# Editing a minibinder against an Endopterygota reverse transcriptase domain-containing protein

The target is a reverse transcriptase domain-containing protein from Endopterygota.

Target sequence: MARTATAKLIKIWKDRTITRNTKLRLVNALIFPIATYAAETWTLKKIDRSKIEAFEMWVYRRILRVSWTEHRTNLSILEELHIKDRLLKKVNQAYLTYFGHIARRTGTMELLVVEGKVEGRRPRGRSPIRWVDQMKSLVGKSLHEAVHTAQDRSQWRQQTNII

Starting binder sequence: DEDEDEDDEEQREKMLELIAILVDEAKEMGVPKSVVKRAAENFKDDKKIAKRAIKIVEEKYNQ

Predicted complex (target, then binder):
């Protein structure tokens, strides 16, 4: 869906009078944020993460006008464009920011019930990654620790920036 | 053939034209106005672009 909309913007990709820097500013300011809006509410599976990364690289290759026949590695593309922050990192940061808002506004009860550990109950088996489990993986804290940290906005923001 | 001198102003106008196209596309896809407006604020390091981009969002979504 997002790739299809981006492809309709062929005017951007083919216009040689538009510099790489201008294309990058447009992508970072509008294309990526719009394509990933509401992603903070998603439970990202491995395939979803791969799709986000593939979309990002597809866009960068369009900026550089790299054809499929050139066999350029993703790393070489990222280096040429001087990419510091990958799109998935930005998505993960938005997720953690949203987690902090929920933890501060509703307290811990809603999150603890979803986790199922208030009374020592947790779903068993090879269950899909739950929304809260993403936080544990990214931050390396238990739910209780994370909710406590989130009460301090500044401390939580610092935690979000270091992932 | 980089032309930085010509070109901040020319690039800015090209960027604004492309922003208008993107906003139209986002509206057509059903992206909420608030999402696109917030994204337009990402140009805040260039006040001319940010102000005009927000105006474009308001105009396109109100009509």

All structures and binding outcomes described here come from computation, and none has been measured.

## Round 1: Glu17Pro

The first edit, Glu17Pro in the binder's first helix, is expected to help. Glu17 forms a salt bridge with target Lys11, whereas proline makes no lasting contact. Elsewhere, binder Ala26 comes to rest against target Ile34. Proline usually disturbs a helix, so a small adjustment in fit is possible, but the contacts do not clearly explain the gain. Pro17 is carried forward.

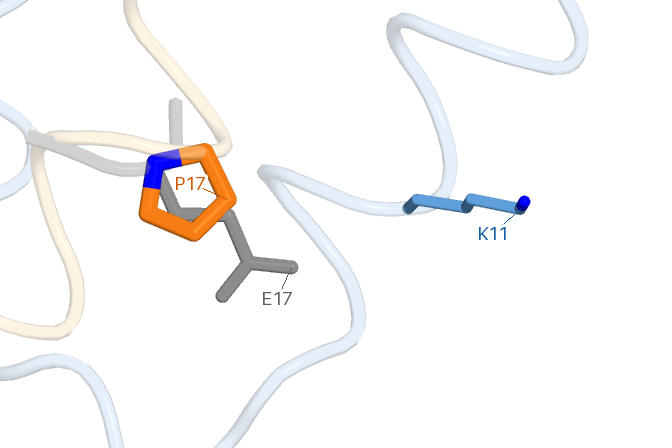
Glu17Pro beside target Lys11, with the old side chain gray, the new one orange and target residues blue. Here and below, any dashes link polar atoms that lie close in one sampled model; the text counts only contacts that most of the models share.

## Round 2: Leu18Trp

With Leu18Trp, predicted affinity stays about the same. Leu18, in the first helix, lies against target Ile12 and Leu26. The much larger tryptophan keeps the Ile12 contact but loses Leu26. The site seems to accept extra bulk without rewarding it, and leucine stays.

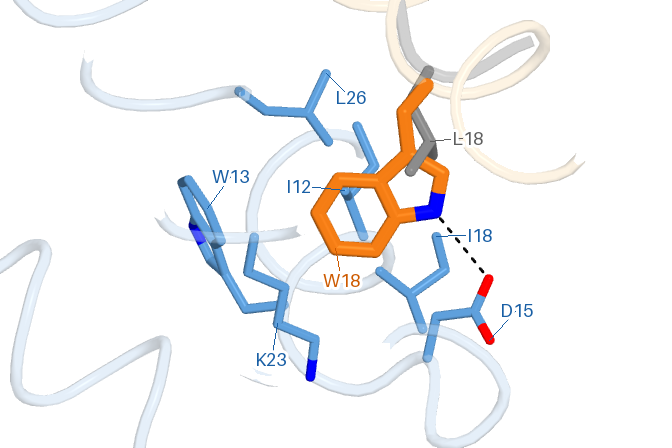
Leu18Trp with target Ile12, Trp13, Asp15, Ile18, Lys23 and Leu26.

## Round 3: Lys14Arg

Lys14Arg is predicted to be harmless, though no improvement. Both side chains hydrogen-bond to target Thr17 and lie against Thr17 and Ile18. Each offers a long carbon stem ending in a positively charged hydrogen-bond donor, which probably makes them interchangeable at this first-helix position. The edit is not kept.

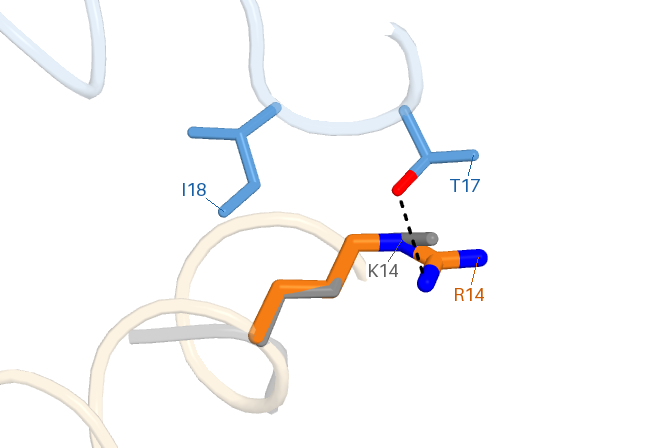
Lys14Arg next to target Thr17 and Ile18.

## Round 4: Gln11Thr + Val35Leu

Computed binding goes down sharply with Gln11Thr + Val35Leu. In the best design so far, Gln11 on the first helix hydrogen-bonds to the backbone of target Thr17 and Thr19 and to the side chains of Thr19 and Thr22. Binder Val35, on the second helix, touches target Tyr37.

The edited binder cannot be placed on the target with confidence, so its contacts are unknown. Threonine may be too short to replace glutamine, but either edit could be responsible. Both are dropped.

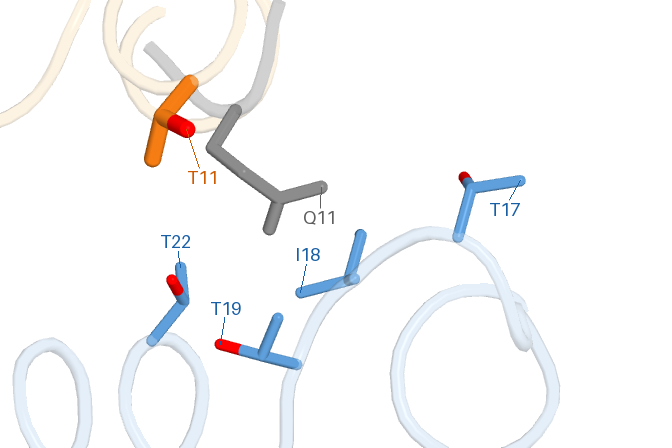
Gln11Thr with target Thr17, Ile18, Thr19 and Thr22.

## Round 5: Gln11Ser

Gln11Ser is expected to hurt. Serine touches only target Thr22 and makes none of glutamine's hydrogen bonds. Binder Lys14 also stops lying against target Thr17, and binder Asp46 loses a salt bridge with target Arg25. Being polar is apparently not enough here: glutamine has both the reach and an amide that can donate and accept hydrogen bonds. Gln11 stays.

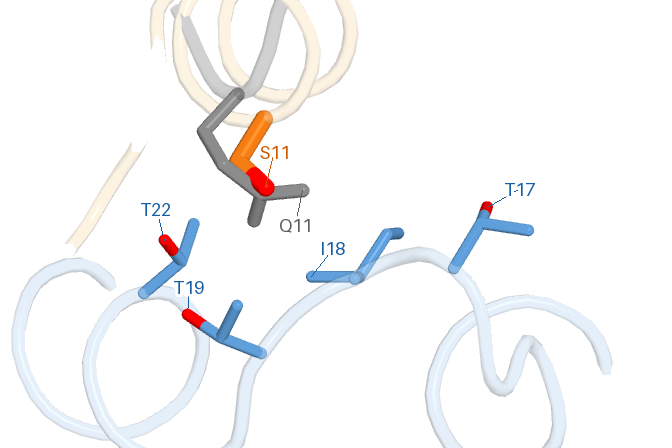
Gln11Ser with target Thr17, Ile18, Thr19 and Thr22.

## Round 6: Leu18Phe

Leu18Phe leaves computed binding essentially unchanged. Phenylalanine keeps the contact with target Ile12 and trades target Leu26 for Ile18, while binder Val36 loses touch with target Ile34. As with tryptophan, an aromatic ring appears to redistribute the hydrophobic contacts without a net benefit. The best design so far keeps its leucine.

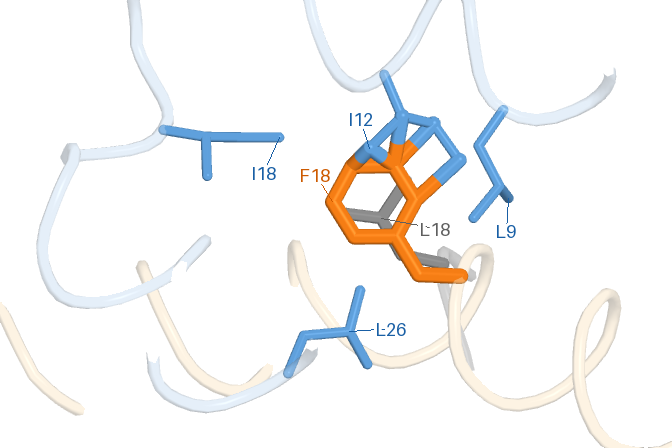
Leu18Phe among target Leu9, Ile12, Ile18 and Leu26.

## Round 7: Leu22Arg

Predicted affinity increases with Leu22Arg. Leu22, in the first helix, sits among target Leu9, Leu26, Leu30 and Ile31. Arginine retains the Leu30 and Ile31 contacts and adds hydrogen bonds to the backbone of target Ala5 and Leu30.

A charge may look out of place on this greasy patch, but arginine's stem can cover hydrophobic groups while its tip reaches backbone oxygens. That plausibly outweighs the losses, which include binder Glu25's salt bridge with target Lys8 and binder Asn42's hydrogen bond to the backbone of target Ala29. Arg22 joins Pro17 in the best design so far.

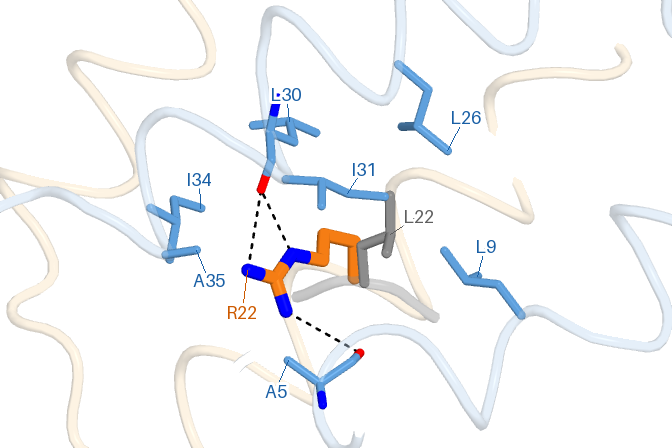
Leu22Arg with target Ala5, Leu9, Leu26, Leu30, Ile31, Ile34 and Ala35.

## Round 8: Leu18His

Leu18His is predicted to be very harmful. Leucine's contacts with target Ile12 and Leu26 disappear, histidine finds no stable partner, and the binder shifts on the target. Binder Lys14 no longer rests on target Thr17, nor binder Met15 on target Arg25. Tryptophan and phenylalanine both held on to Ile12, so losing that contact may matter, although the shift makes cause and effect hard to separate. The edit is set aside.

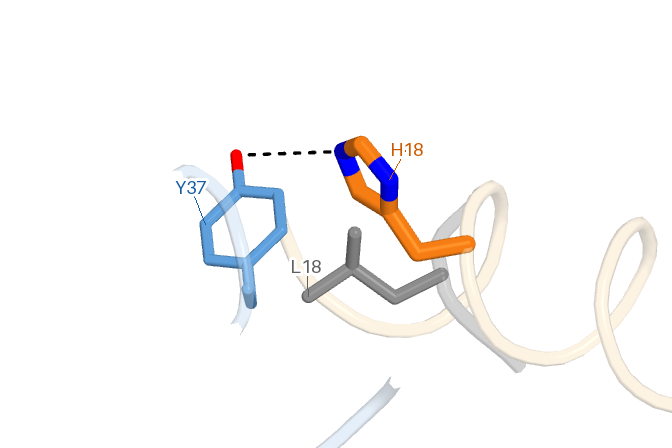
Leu18His near target Tyr37, with the old binder laid onto the new pose.

## Round 9: Gln11Tyr

Gln11Tyr brings a large decrease in predicted affinity. Tyrosine lies against target Thr22 and Arg25 and hydrogen-bonds to Arg25, but glutamine's bonds to target Thr17, Thr19 and Thr22 are gone. New contacts elsewhere, including binder Met15 with target Leu26, do not compensate. A long, rigid ring seems no more able than short serine to reproduce the amide's network, and Gln11 remains.

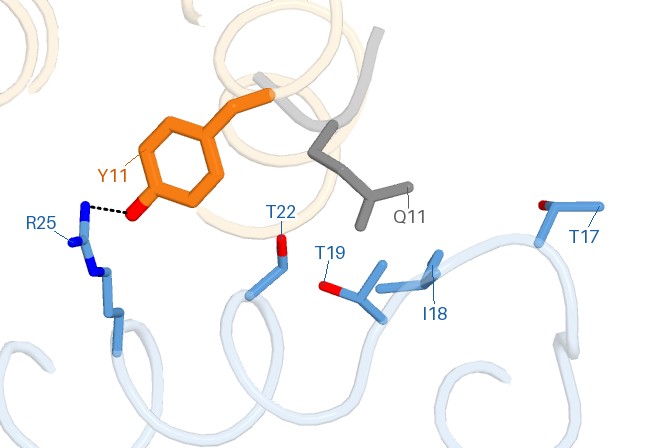
Gln11Tyr with target Thr17, Ile18, Thr19, Thr22 and Arg25.

## Round 10: Glu28Gln + Ala39Glu

Together, Glu28Gln + Ala39Glu are expected to hurt. Neutralizing Glu28 in the first helix removes its salt bridge with target Lys8. On the second helix, Ala39 touches target Ile34, whereas glutamate touches Pro33 instead. Binder Val31 also loses Ile34, though binder Ile21 gains a contact with Lys8.

The missing charge pair and the new charge beside a hydrophobic surface are both plausible costs, and this round cannot separate them. Neither edit is kept.

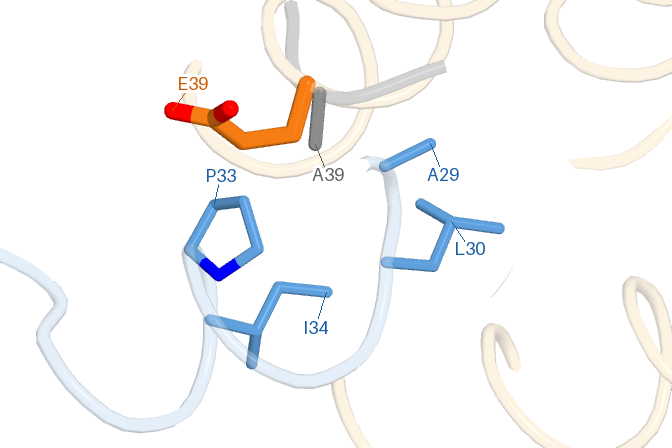
Ala39Glu beside target Ala29, Leu30, Pro33 and Ile34.

## Round 11: Ile49Gln

Ile49Gln makes little difference to computed binding. Ile49, in the third helix, only grazes target Arg25, and glutamine has no consistent contact. Binder Met15 trades target Arg25 for Leu26, and binder Asn42 regains its backbone hydrogen bond to target Ala29. Position 49 looks peripheral to the interface, and isoleucine stays.

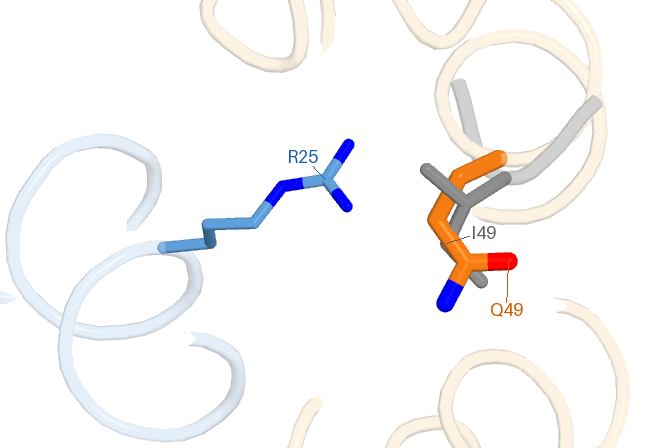
Ile49Gln near target Arg25.

## Round 12: Ala39Val + Phe43Asp

With Ala39Val + Phe43Asp, computed binding goes down steeply. Valine extends position 39's contacts from target Ile34 to Leu30 and Pro33 as well. Phe43, in the loop after the second helix, spreads across target Arg25, Leu26, Ala29 and Leu30, but aspartate reaches only Ala29.

Replacing a broad hydrophobic ring with a small charged group is the likelier cause, although neither edit is tested alone. New hydrogen bonds from binder Lys14 and Arg22 to the target backbone do not rescue the pair, which is discarded.

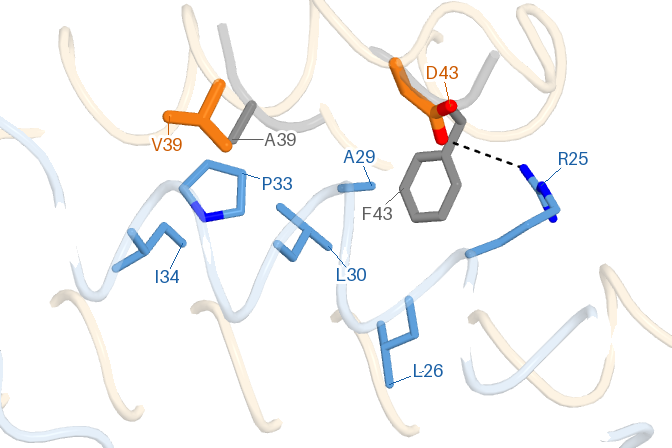
Ala39Val + Phe43Asp with target Arg25, Leu26, Ala29, Leu30, Pro33 and Ile34.

## Round 13: Ala26His + Ile49Leu

Ala26His + Ile49Leu is predicted to be strongly harmful. Beforehand, binder Ala26 in the first helix just brushes target Ile34, and binder Ile49 just brushes target Arg25. Afterwards, the modelled complex is too uncertain to assign contacts. Since position 49 tolerated glutamine, crowding by histidine is a reasonable suspicion, but it remains unproven. Both edits are left behind.

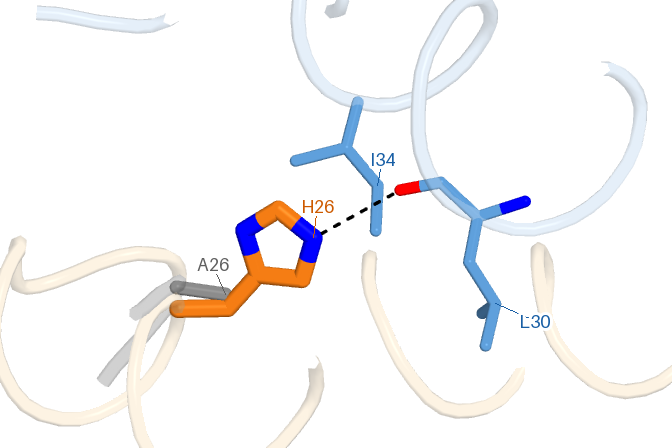
Ala26His beside target Leu30 and Ile34.

## Round 14: Leu18His + Asp45Tyr

Computed binding goes up with Leu18His + Asp45Tyr. Histidine gives up leucine's contact with target Leu26, keeps Ile12 and adds Lys11. Binder Glu25 gains a hydrogen bond to the backbone of target Lys8. Position 45, in the loop before the third helix, makes no persistent target contact as either aspartate or tyrosine.

In round 8, Leu18His alone on this same design was predicted to be very harmful, so Asp45Tyr changes how histidine fares. It may act through the binder's own shape or charge, but the contacts do not reveal how, and it is never tried alone. Both edits are carried forward.

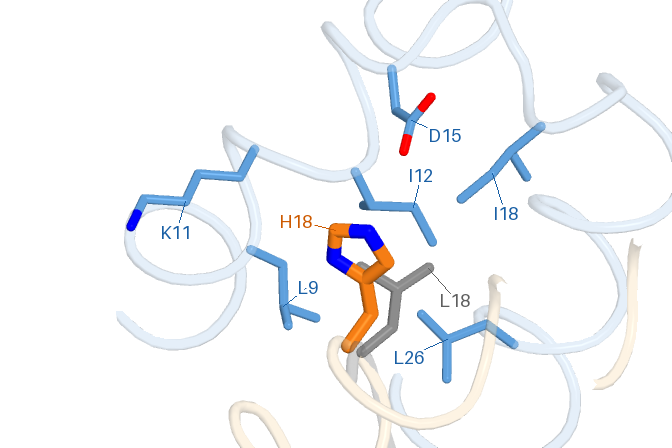
Leu18His with target Leu9, Lys11, Ile12, Asp15, Ile18 and Leu26.

## Round 15: Gln11Tyr

Applied to the updated design, Gln11Tyr again decreases predicted affinity greatly. Tyrosine now touches only target Thr22, with none of glutamine's hydrogen bonds. Farther along the helix, binder Glu25 loses its bond to the backbone of target Lys8, and binder Met29 parts from target Ala5. The result in two backgrounds strengthens the inference that glutamine's network anchors this helix. Gln11 is retained.

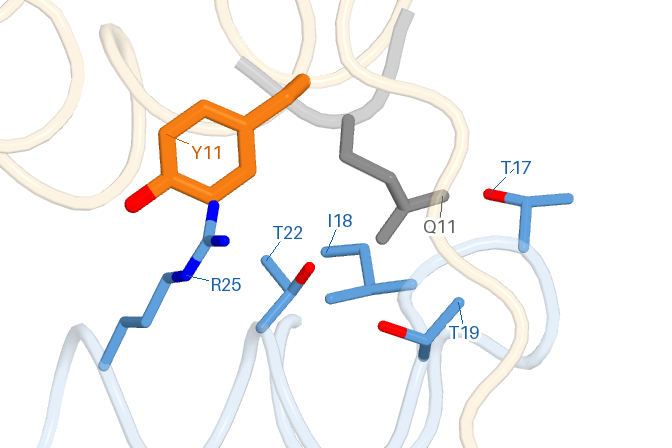
Gln11Tyr with target Thr17, Ile18, Thr19, Thr22 and Arg25.

## Round 16: Glu25Lys

Glu25Lys is expected to hurt badly. Glu25, in the first helix, lies against target Ala5 and Lys8 and hydrogen-bonds to the Lys8 backbone. Lysine instead touches target Ala29 as the binder shifts position. Binder Arg22 loses its bond to the backbone of target Leu30, while binder Lys14 and Met29 lose target Ile18 and Ala5, respectively. Repulsion from the positive Lys8 could explain the displacement. The glutamate stays.

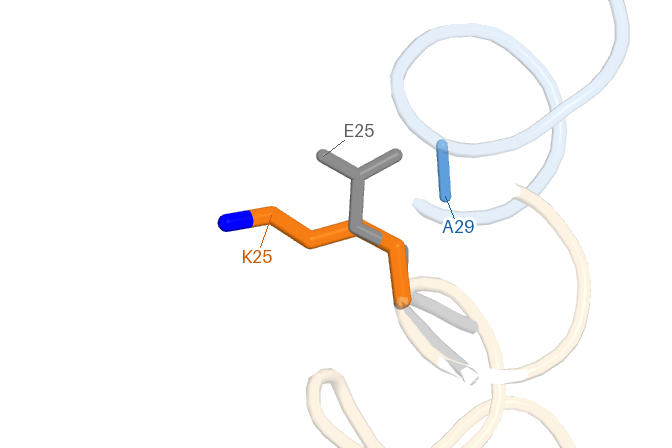
Glu25Lys near target Ala29, with the old binder laid onto the new pose.

## Round 17: Glu25Lys + Glu28Ser

Predicted affinity also decreases sharply for Glu25Lys + Glu28Ser. The binder adopts a different pose, with Lys25 again on target Ala29. Serine makes no steady contact in place of Glu28's salt bridge, so both acidic neighbors of target Lys8 are gone. Glu25Lys already causes a large predicted loss alone, which leaves serine's share unclear. Neither is adopted.

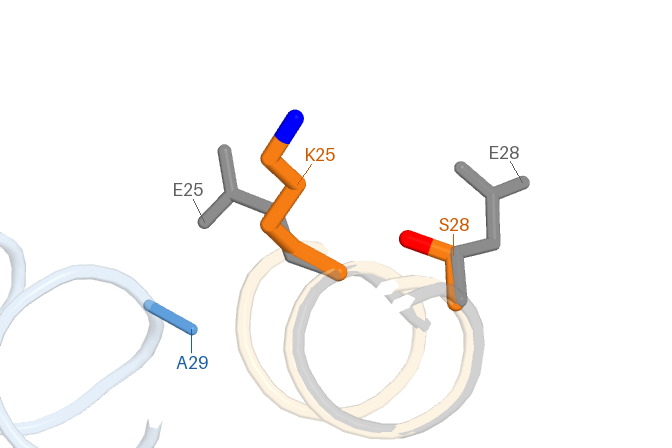
Glu25Lys + Glu28Ser with target Ala29, with the old binder laid onto the new pose.

## Round 18: Ile21Glu

Ile21Glu is predicted to be harmful. Ile21, in the first helix, rests on target Leu9, whereas glutamate touches target Lys11 without forming a salt bridge. Binder Glu25 loses its backbone bond to target Lys8, and binder Met29 loses target Ala5. Despite the nearby lysines, this position seems better served by a hydrophobic side chain, and Ile21 stays.

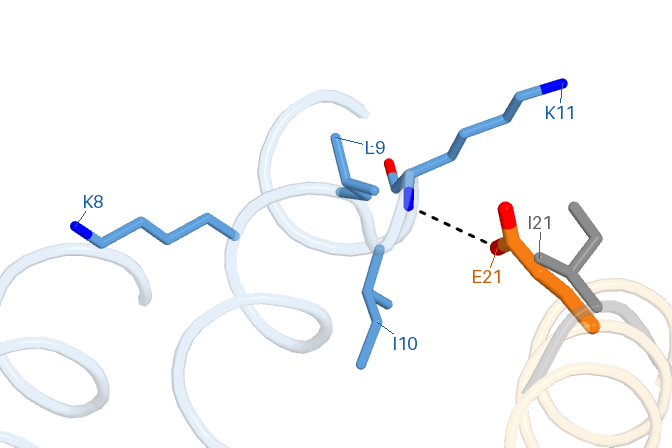
Ile21Glu with target Lys8, Leu9, Ile10 and Lys11.

## The final design and what the target wants

The best design overall comes from round 14 and carries Glu17Pro + Leu18His + Leu22Arg + Asp45Tyr. Its predicted binding is far better than that of the starting design, and its interface is modelled with confidence.

Final binder sequence: DEDEDEDDEEQREKMLPHIAIRVDEAKEMGVPKSVVKRAAENFKYDKKIAKRAIKIVEEKYNQ

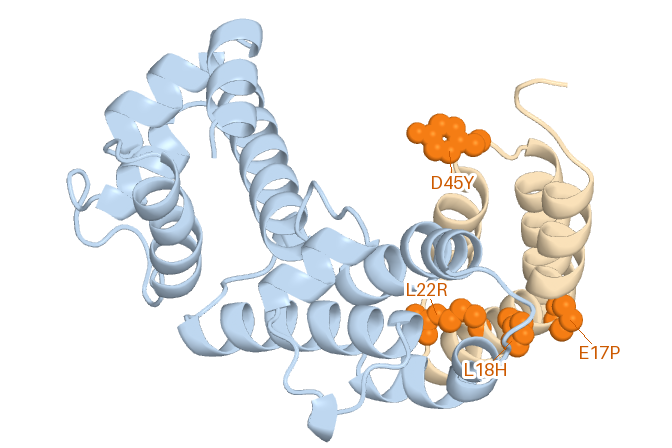
The whole final complex, with the target pale blue, the binder pale orange and side chains that differ from the start as orange spheres.

The predictions favor a first helix held by polar contacts on either side of a hydrophobic middle. At one end, binder Gln11 bonds to target Thr17, Thr19 and Thr22, supported by lysine or arginine at binder position 14. At the other, binder Glu25 and Glu28 engage target Lys8.

Between them, the predictions favor hydrophobic Ile21 against target Leu9, and binder Arg22, which combines hydrophobic contact with a bond to the backbone of target Leu30. Binder Met15 and Ile19 add further packing. Position 18 accepts leucine or an aromatic ring against target Ile12, but histidine is favored only alongside Tyr45. Binder Pro17 is also favored, for reasons the contacts leave open.

Beyond that helix, binder Phe43 covers target Leu26, Ala29 and Leu30, while binder Val31, Pro32, Val35, Val36 and Ala39 cover target Ile34 and Tyr37. These positions appear to need nonpolar side chains, though none is varied alone.

The predictions most clearly discourage replacing binder Gln11, putting a positive charge at position 25 or putting an acid at position 21. Less certainly, because the evidence comes from paired edits, they argue against removing the charge at binder position 28, adding bulk at 26, or placing acids at 39 and 43.